The starting design was a nanobody of 122 residues, set against a largely helical surface of a cyanobacterial transcription regulator with a helix-turn-helix domain.

Target sequence: MTLTFNPEKYKELLTAYLPKIIKTEAENEEALAIVEDLMHRERSPEEDELYQLLITLIEKFEQEYYQINQQNNPQSMLLFLLDDSGKNKVDLQVFLGSESLVDNILNGKQKINIELSQKLGEFFNVEASLFHE

Starting nanobody: QVQLVESGGGLVQAGGSLRLSCAASGRGFWLIAMGWFRQAPGKERDIVAAIFSLGGSTYYADSVKGRFTISRDNAKNTVYLQMNSLKPEDTAVYYCNARARDKETRSVYNSWGQGTQVTVSS

The two are predicted to dock like this:
Amino acid sequence: MTLTFNPEKYKELLTAYLPKIIKTEAENEEALAIVEDLMHRERSPEEDELYQLLITLIEKFEQEYYQINQQNNPQSMLLFLLDDSGKNKVDLQVFLGSESLVDNILNGKQKINIELSQKLGEFFNVEASLFHE
Amino acid sequence: QVQLVESGGGLVQAGGSLRLSCAASGRGFWLIAMGWFRQAPGKERDIVAAIFSLGGSTYYADSVKGRFTISRDNAKNTVYLQMNSLKPEDTAVYYCNARARDKETRSVYNSWGQGTQVTVSS
Repeated sequence: MTLTFNPEKYKELLTAYLPKIIKTEAENEEALAIVEDLMHRERSPEEDELYQLLITLIEKFEQEYYQINQQNNPQSMLLFLLDDSGKNKVDLQVFLGSESLVDNILNGKQKINIELSQKLGEFFNVEASLFHE
Repeated sequence: QVQLVESGGGLVQAGGSLRLSCAASGRGFWLIAMGWFRQAPGKERDIVAAIFSLGGSTYYADSVKGRFTISRDNAKNTVYLQMNSLKPEDTAVYYCNARARDKETRSVYNSWGQGTQVTVSS
């Protein structure tokens, strides 16, 4: 008899683990703990689905980490987040209240200070520290 | 703590090839990702390529796509960067990076290699 996917068991797993888009190191560490537990045991079809979902979420976070944090260039971080988030330059111009400010940030003519990093963190729903040098 | 040792850098003519290696050693860690960065004099350190342990996906900077290939030998716990069609613009110190999970604390941390010089003459 072949094991078949049981949607009710999968629903229980989702409820127990609450997987979500990973946005912080702490969230990534939680996801890694779940994956570590699952990788070392024989998995049901439902557990394997959760395992693969978590791997997908973790790798998305890790890829973003390599694109963003290793450059030590907050302007590159800003460009990456605009592209990845689906938000555009006009949305940021409205949020910050200045077209020239956004242009100067993107061109490197305006430093991203602590206040600006906090506003950018708010806009993208990410940690302000992503914009610190 | 993971320790990273790079090798394979050197002097090569434009159009040539080099293969960089980064061996990870130590105890008490789980490698999540490994990558290569480069830094030319007076410039910021830039991502070159990364490979991710769980799903095996790769990432390449646009400037190296089609010329460089990152790969991993799990048995040796080593990552490689095959660099083909090298250009003078590829001249830099190349650094290996790893993201590792400490098995005791369960925290993820970064480790960096010492760097290896790649010089591409025209």

Everything said here about structure and binding comes from computational prediction, not measurement. Residues are numbered sequentially along each chain, without an antibody numbering scheme.

The binder's Ala33, Phe37, Ile47, Ala50, Phe52 and Asn97 surrounded the target's Tyr66. Its Trp30 and Leu54 covered a hydrophobic patch that included target Leu32, Val35, Met39, Ile55 and Ile58, while Arg99 and Arg101 in CDR3 paired with target glutamates. Each mutant was built on the current lead, initially this design, and compared with it.

## Mutant 1: F52L/R101P

The binder's Phe52, in CDR2, lay against target Glu59, Glu62, Gln63 and Tyr66. Arg101 touched target Leu32, formed a salt bridge with Glu36 and hydrogen-bonded to the Glu29 backbone. The modelled interface deteriorated sharply, leaving no reliable pose. Leucine lacks the flat ring and proline constrains the backbone, so either could have been responsible.

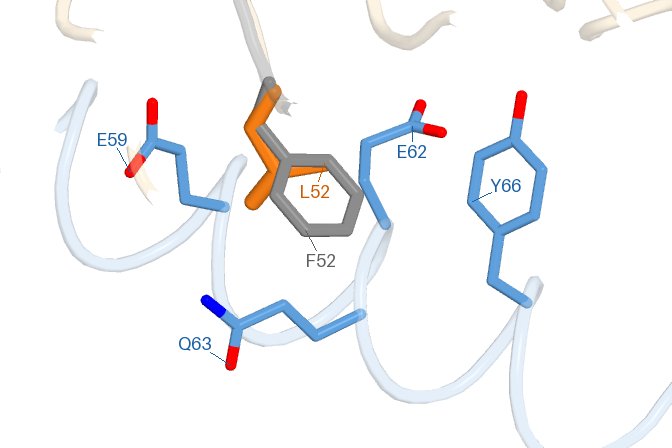
F52L laid onto the earlier pose by target Glu59, Glu62, Gln63 and Tyr66, with the old side chain gray, the new one orange and target residues blue. Dashes in these pictures mark polar contacts in a single prediction; only those that persist from model to model count as bonds in the text.

## Mutant 2: R101Y

Here Arg101 alone changed, at its site beside target Glu29, Leu32 and Glu36. The mutation was expected to enhance affinity and became the current lead. Tyr101 kept only the Leu32 contact, while binder Trp30 gained target Val35 and binder Val108 gained Glu25. The salt bridge was evidently dispensable, perhaps because exposed ion pairs compete with water, whereas a ring can shield a leucine.

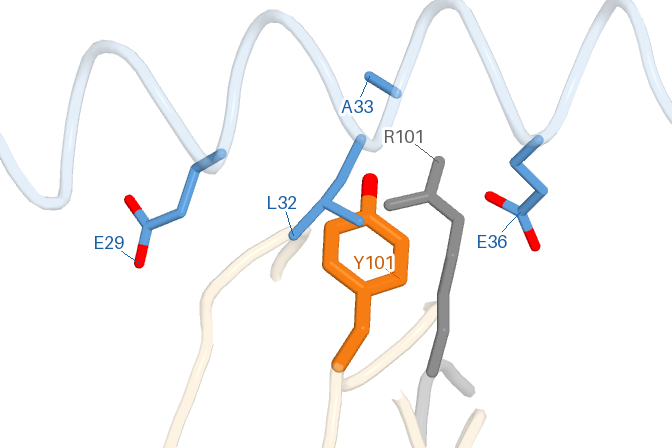
R101Y beside target Glu29, Leu32, Ala33 and Glu36.

## Mutant 3: S57V/R99N

Ser57 in CDR2 hydrogen-bonded to target Glu59 and Gln63. Arg99 formed salt bridges with Glu25 and Glu62 and rested against Tyr65 and Tyr66. The modelled interaction became much weaker, and no convincing placement emerged. Valine has no hydroxyl and asparagine lacks arginine's reach and charge, but their effects could not be separated.

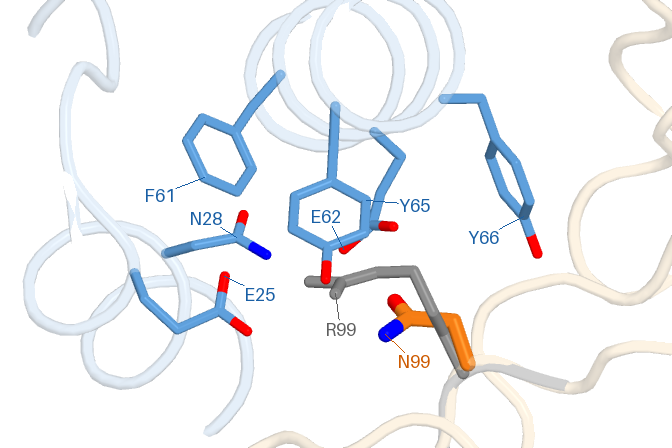
R99N laid onto the earlier pose, near target Glu25, Glu62, Tyr65 and Tyr66.

## Mutant 4: V108Y

Val108 in CDR3 touched target Glu25 and Glu29, and its backbone hydrogen-bonded to Glu29. This mutation was expected to reduce affinity greatly. Tyr108 met Glu29 and Leu32 and hydrogen-bonded to Asn28, but the binder shifted. The backbone bond disappeared, along with binder Tyr101's contact with Leu32 and Asn110's hydrogen bond to Tyr65. The larger ring probably displaced its neighbours.

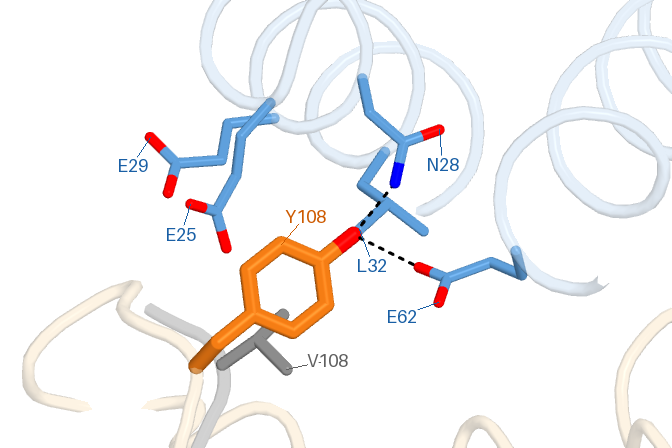
V108Y near target Glu25, Asn28, Glu29 and Leu32, with the old binder laid onto the new pose.

## Mutant 5: F52S

Serine replaced the ring that spanned target Glu59, Glu62, Gln63 and Tyr66. The modelled interface deteriorated severely, and the binder could not be placed with confidence. This single mutation showed that Phe52 mattered in its own right, probably because it filled space beside Tyr66 that serine would leave empty.

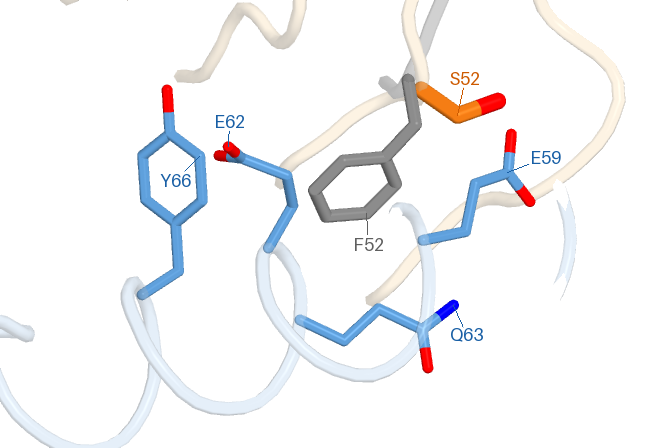
F52S laid onto the earlier pose, near target Glu59, Glu62, Gln63 and Tyr66.

## Mutant 6: W30F/Y59W

Trp30 in CDR1 covered target Leu32, Val35, Glu36 and Met39, and Tyr59 in CDR2 touched Gln67. The modelled interaction grew stronger, making this the current lead, with Tyr101 retained. Phe30 kept all but the Val35 contact, Trp59 found no steady partner, and Tyr101 extended to target Ala33 and Glu36. The smaller ring at 30 may have let Tyr101 settle closer, though neither mutation was tested alone.

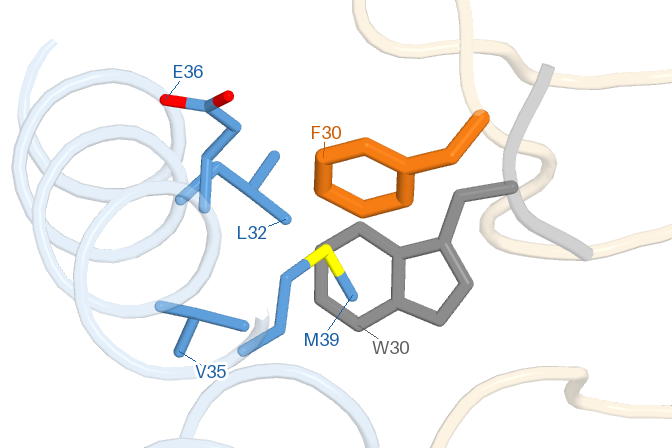
W30F against target Leu32, Val35, Glu36 and Met39.

## Mutant 7: F52R

Arginine took the place of Phe52, whose target neighbours included Glu59, Glu62 and Tyr66. A large reduction in affinity was predicted, with no dependable pose. Nearby glutamates do not necessarily call for a positive charge: the ring seems to have used their side-chain carbons as a packing surface, which a flexible, charged group would cover poorly.

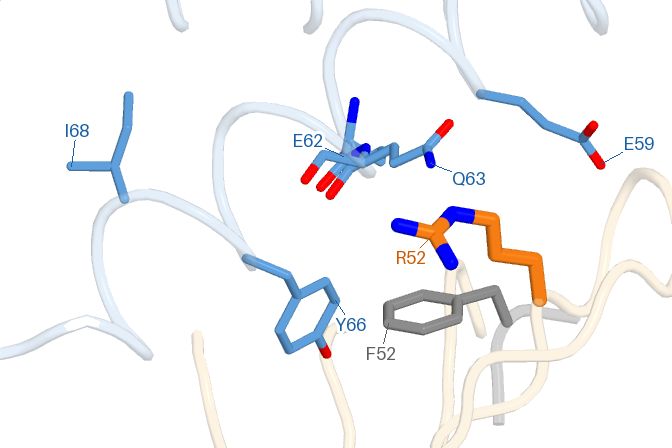
F52R among target Glu59, Glu62, Gln63, Tyr66 and Ile68.

## Mutant 8: A33F

The binder's Ala33, in CDR1, touched target Tyr66. Predicted affinity was essentially unchanged, and the current lead stayed. Phe33 also met Tyr66, but the binder moved, costing Phe52 its Tyr66 contact and Ser57 its hydrogen bond to Gln63. The added ring apparently traded one contact for another.

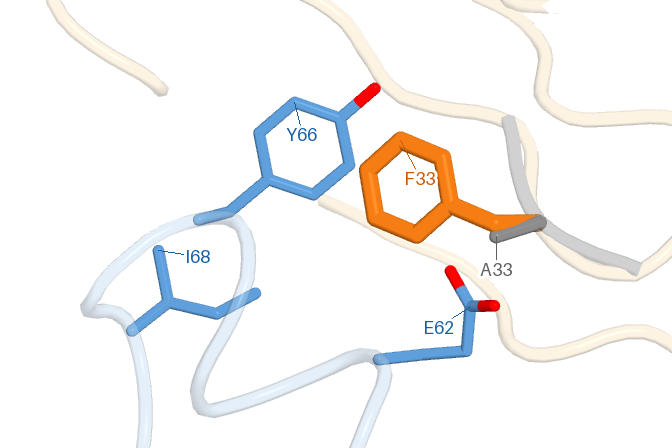
A33F near target Glu62, Tyr66 and Ile68.

## Mutant 9: F52K/W59M

Phe52 sat against target Glu59, Glu62, Gln63 and Tyr66, while Trp59 had no steady contact. The modelled interaction weakened markedly. In a shifted pose, Lys52 kept the glutamate contacts and took over Ser57's hydrogen bond to Gln63, but lost Tyr66, which Met59 now touched. Given the single mutations at 52, losing the ring was the likelier cause.

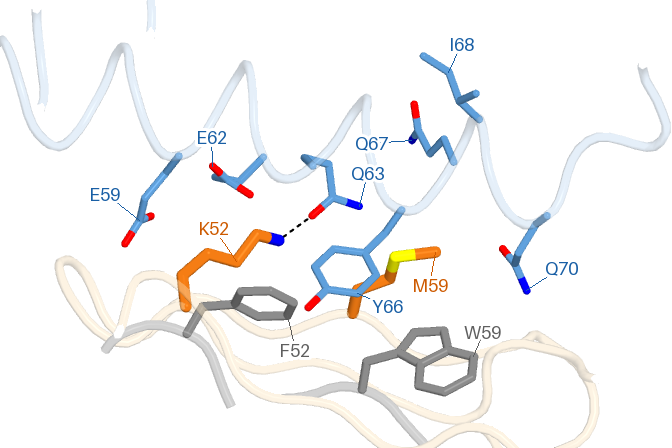
F52K/W59M near target Glu59, Glu62, Gln63 and Tyr66.

## Mutant 10: R99S/Y101L

Arg99 linked target Glu25 and Glu62 beside Tyr65 and Tyr66, and Tyr101 covered target Leu32, Ala33 and Glu36. The pair was expected to reduce affinity substantially, and no trustworthy pose was found. Serine cannot form the salt bridges and leucine offers less surface than tyrosine, so both may have contributed.

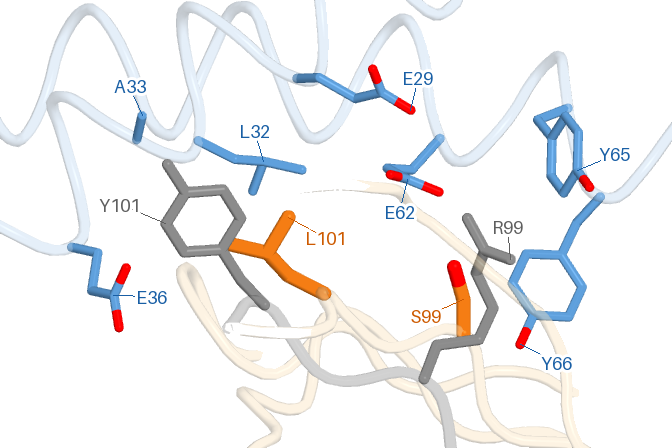
R99S/Y101L near target Leu32, Glu36, Glu62, Tyr65 and Tyr66.

## Mutant 11: S107T/V108Y

Ser107 in CDR3 only grazed target Glu29, while Val108 touched Glu25 and held Glu29 through a backbone hydrogen bond. The modelled interface deteriorated heavily. Thr107 made no lasting contact, and Tyr108 met Glu25, Glu29 and Leu32 and bonded to Asn28. As in mutant 4, the binder shifted and the backbone bond vanished; Tyr101 also lost target Ala33 and Glu36. This again suggested too much bulk at 108.

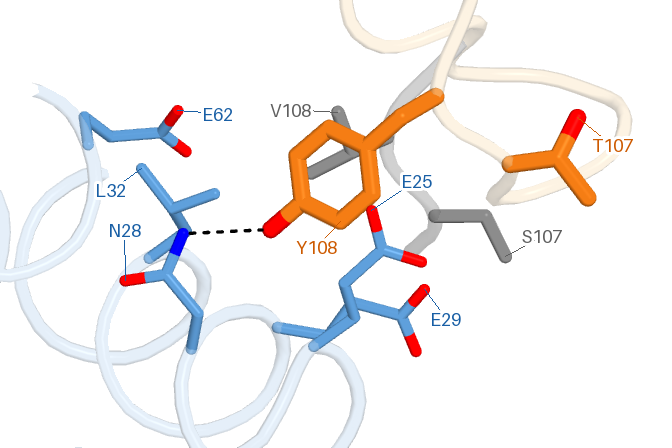
S107T/V108Y near target Glu25, Asn28, Glu29 and Leu32.

## Mutant 12: N97Y/R99Y

Asn97 in CDR3 touched and hydrogen-bonded to target Tyr66, and Arg99 lay by the same ring while pairing with Glu25 and Glu62. Predicted binding became far weaker, without a credible pose. The new rings may have crowded Tyr66, and the charge at 99 was gone too.

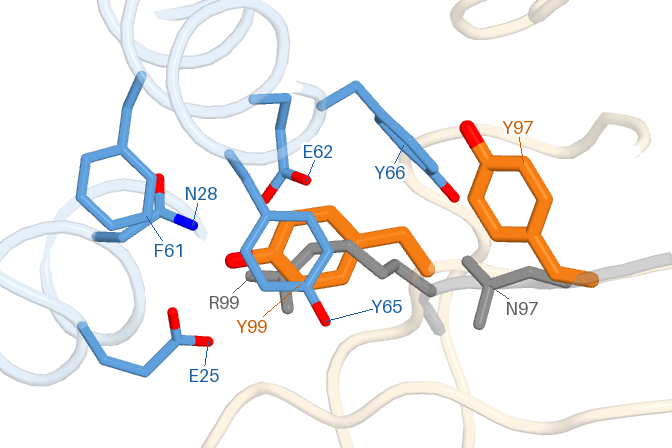
N97Y/R99Y laid onto the earlier pose, near target Glu25, Glu62, Tyr65 and Tyr66.

## Mutant 13: K103L/S107R

Lys103 in CDR3 rested against target Glu36 without a salt bridge, and Ser107 brushed Glu29. The modelled interface improved, and this became the current lead, keeping Phe30, Trp59 and Tyr101. Leu103 retained the Glu36 contact and Arg107 lay along Glu29. The binder shifted, losing Ser57's bond to Gln63 but gaining a backbone hydrogen bond from Gly35 to target Tyr66 and a contact between Ile47 and target Ile68. The benefit may have come from this reseating, and neither mutation could be credited alone.

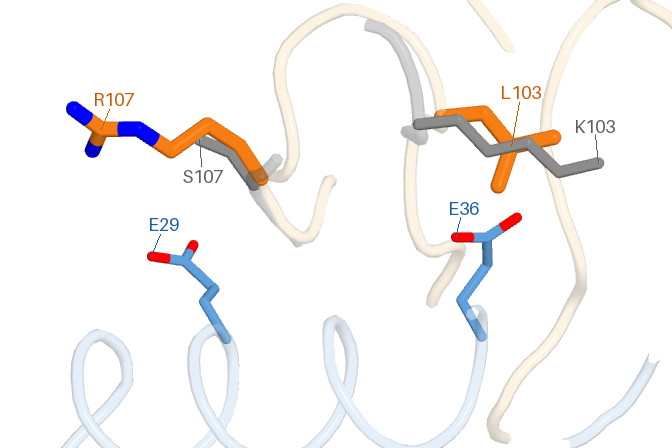
K103L/S107R by target Glu29 and Glu36, with the old binder laid onto the new pose.

## Mutant 14: R99F

Arg99 alone changed, at its site among target Glu25, Glu62, Tyr65 and Tyr66. The modelled interaction got far weaker. Phe99 touched only Tyr66, and the binder moved. Its Ala33 gained Glu62 and its Ser53 gained Glu59 and Glu62, but Ile32 lost Glu62 and Leu54 left target Val35 and Ile58. Arginine's long, charged side chain probably held the pose in register.

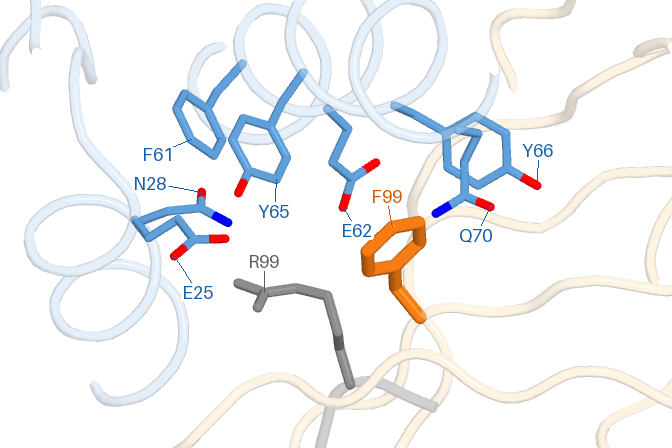
R99F among target Glu25, Glu62, Tyr65 and Tyr66.

## Mutant 15: Y101L/L103R

Tyr101 lay on target Leu32 and Glu36, and Leu103 on Glu36. Together the mutations were expected to reduce affinity. Arg103 formed a salt bridge with Glu36 and the binder's Gly56 backbone bonded to Glu59, but Leu101 hardly reached its partners and Phe30 lost both Leu32 and Glu36. The new polar contacts apparently did not repay the lost aromatic packing.

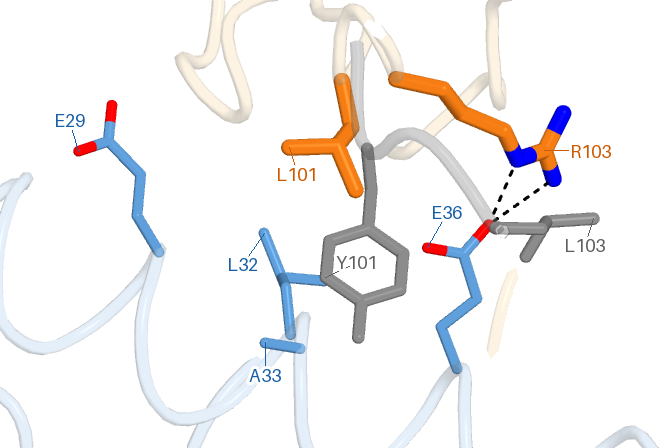
Y101L/L103R near target Glu29, Leu32, Ala33 and Glu36.

## Mutant 16: G35I/Y101G

The binder's Gly35, in CDR1, hydrogen-bonded through its backbone to target Tyr66, and Tyr101 covered Leu32 and Glu36. The modelled interface deteriorated drastically, with no reliable pose. Isoleucine may have obstructed Tyr66, while glycine at 101 removed the ring and probably loosened the loop.

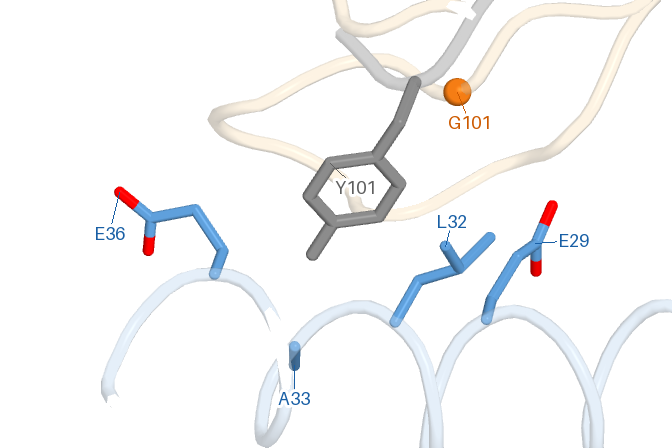
Y101G laid onto the earlier pose, near target Glu29, Leu32, Ala33 and Glu36.

## The final design

The best design overall was mutant 13, carrying W30F/Y59W/R101Y/K103L/S107R.

Final sequence: QVQLVESGGGLVQAGGSLRLSCAASGRGFFLIAMGWFRQAPGKERDIVAAIFSLGGSTWYADSVKGRFTISRDNAKNTVYLQMNSLKPEDTAVYYCNARAYDLETRRVYNSWGQGTQVTVSS

Its modelled interface was confident and much improved over the start. Trp59 now touched target Ile68 and hydrogen-bonded to the Gln70 backbone, while framework Tyr60 reached target Leu130 and Lys65 reached Met77 and Phe80.

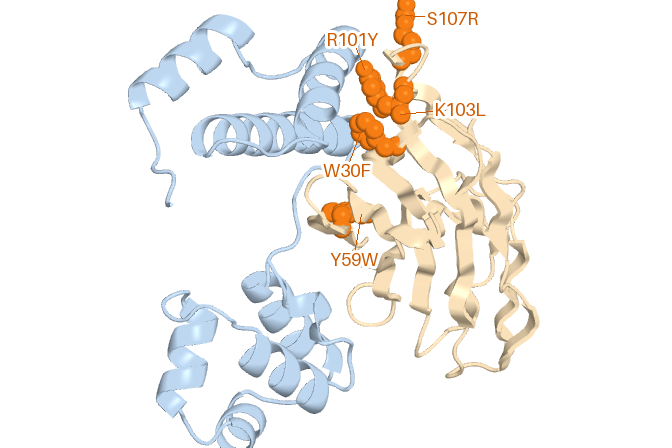
The final complex, with the target pale blue, the binder pale orange and side chains that differ from the start as orange spheres.

The predictions favored a binder that enclosed target Tyr66, with phenylalanine at 52 and a long, positive arginine at 99 reaching Glu25 and Glu62. Gly35 and Asn97 supplied hydrogen bonds to Tyr66, though neither was mutated alone, and extra bulk at 33 brought no gain. Over target Leu32 and Glu36, the models preferred aromatic cover from Phe30 and Tyr101, with Leu54 on the neighbouring hydrophobic patch. They favored compact valine at 108, preserving the backbone bond to Glu29, and Leu103 with Arg107 as a pair.

The predictions argued against small or charged residues at 52, losing arginine at 99 and tyrosine at 108, and less directly against shrinking Tyr101. Although this surface was acidic, they did not favor giving up aromatic packing to add positive charge.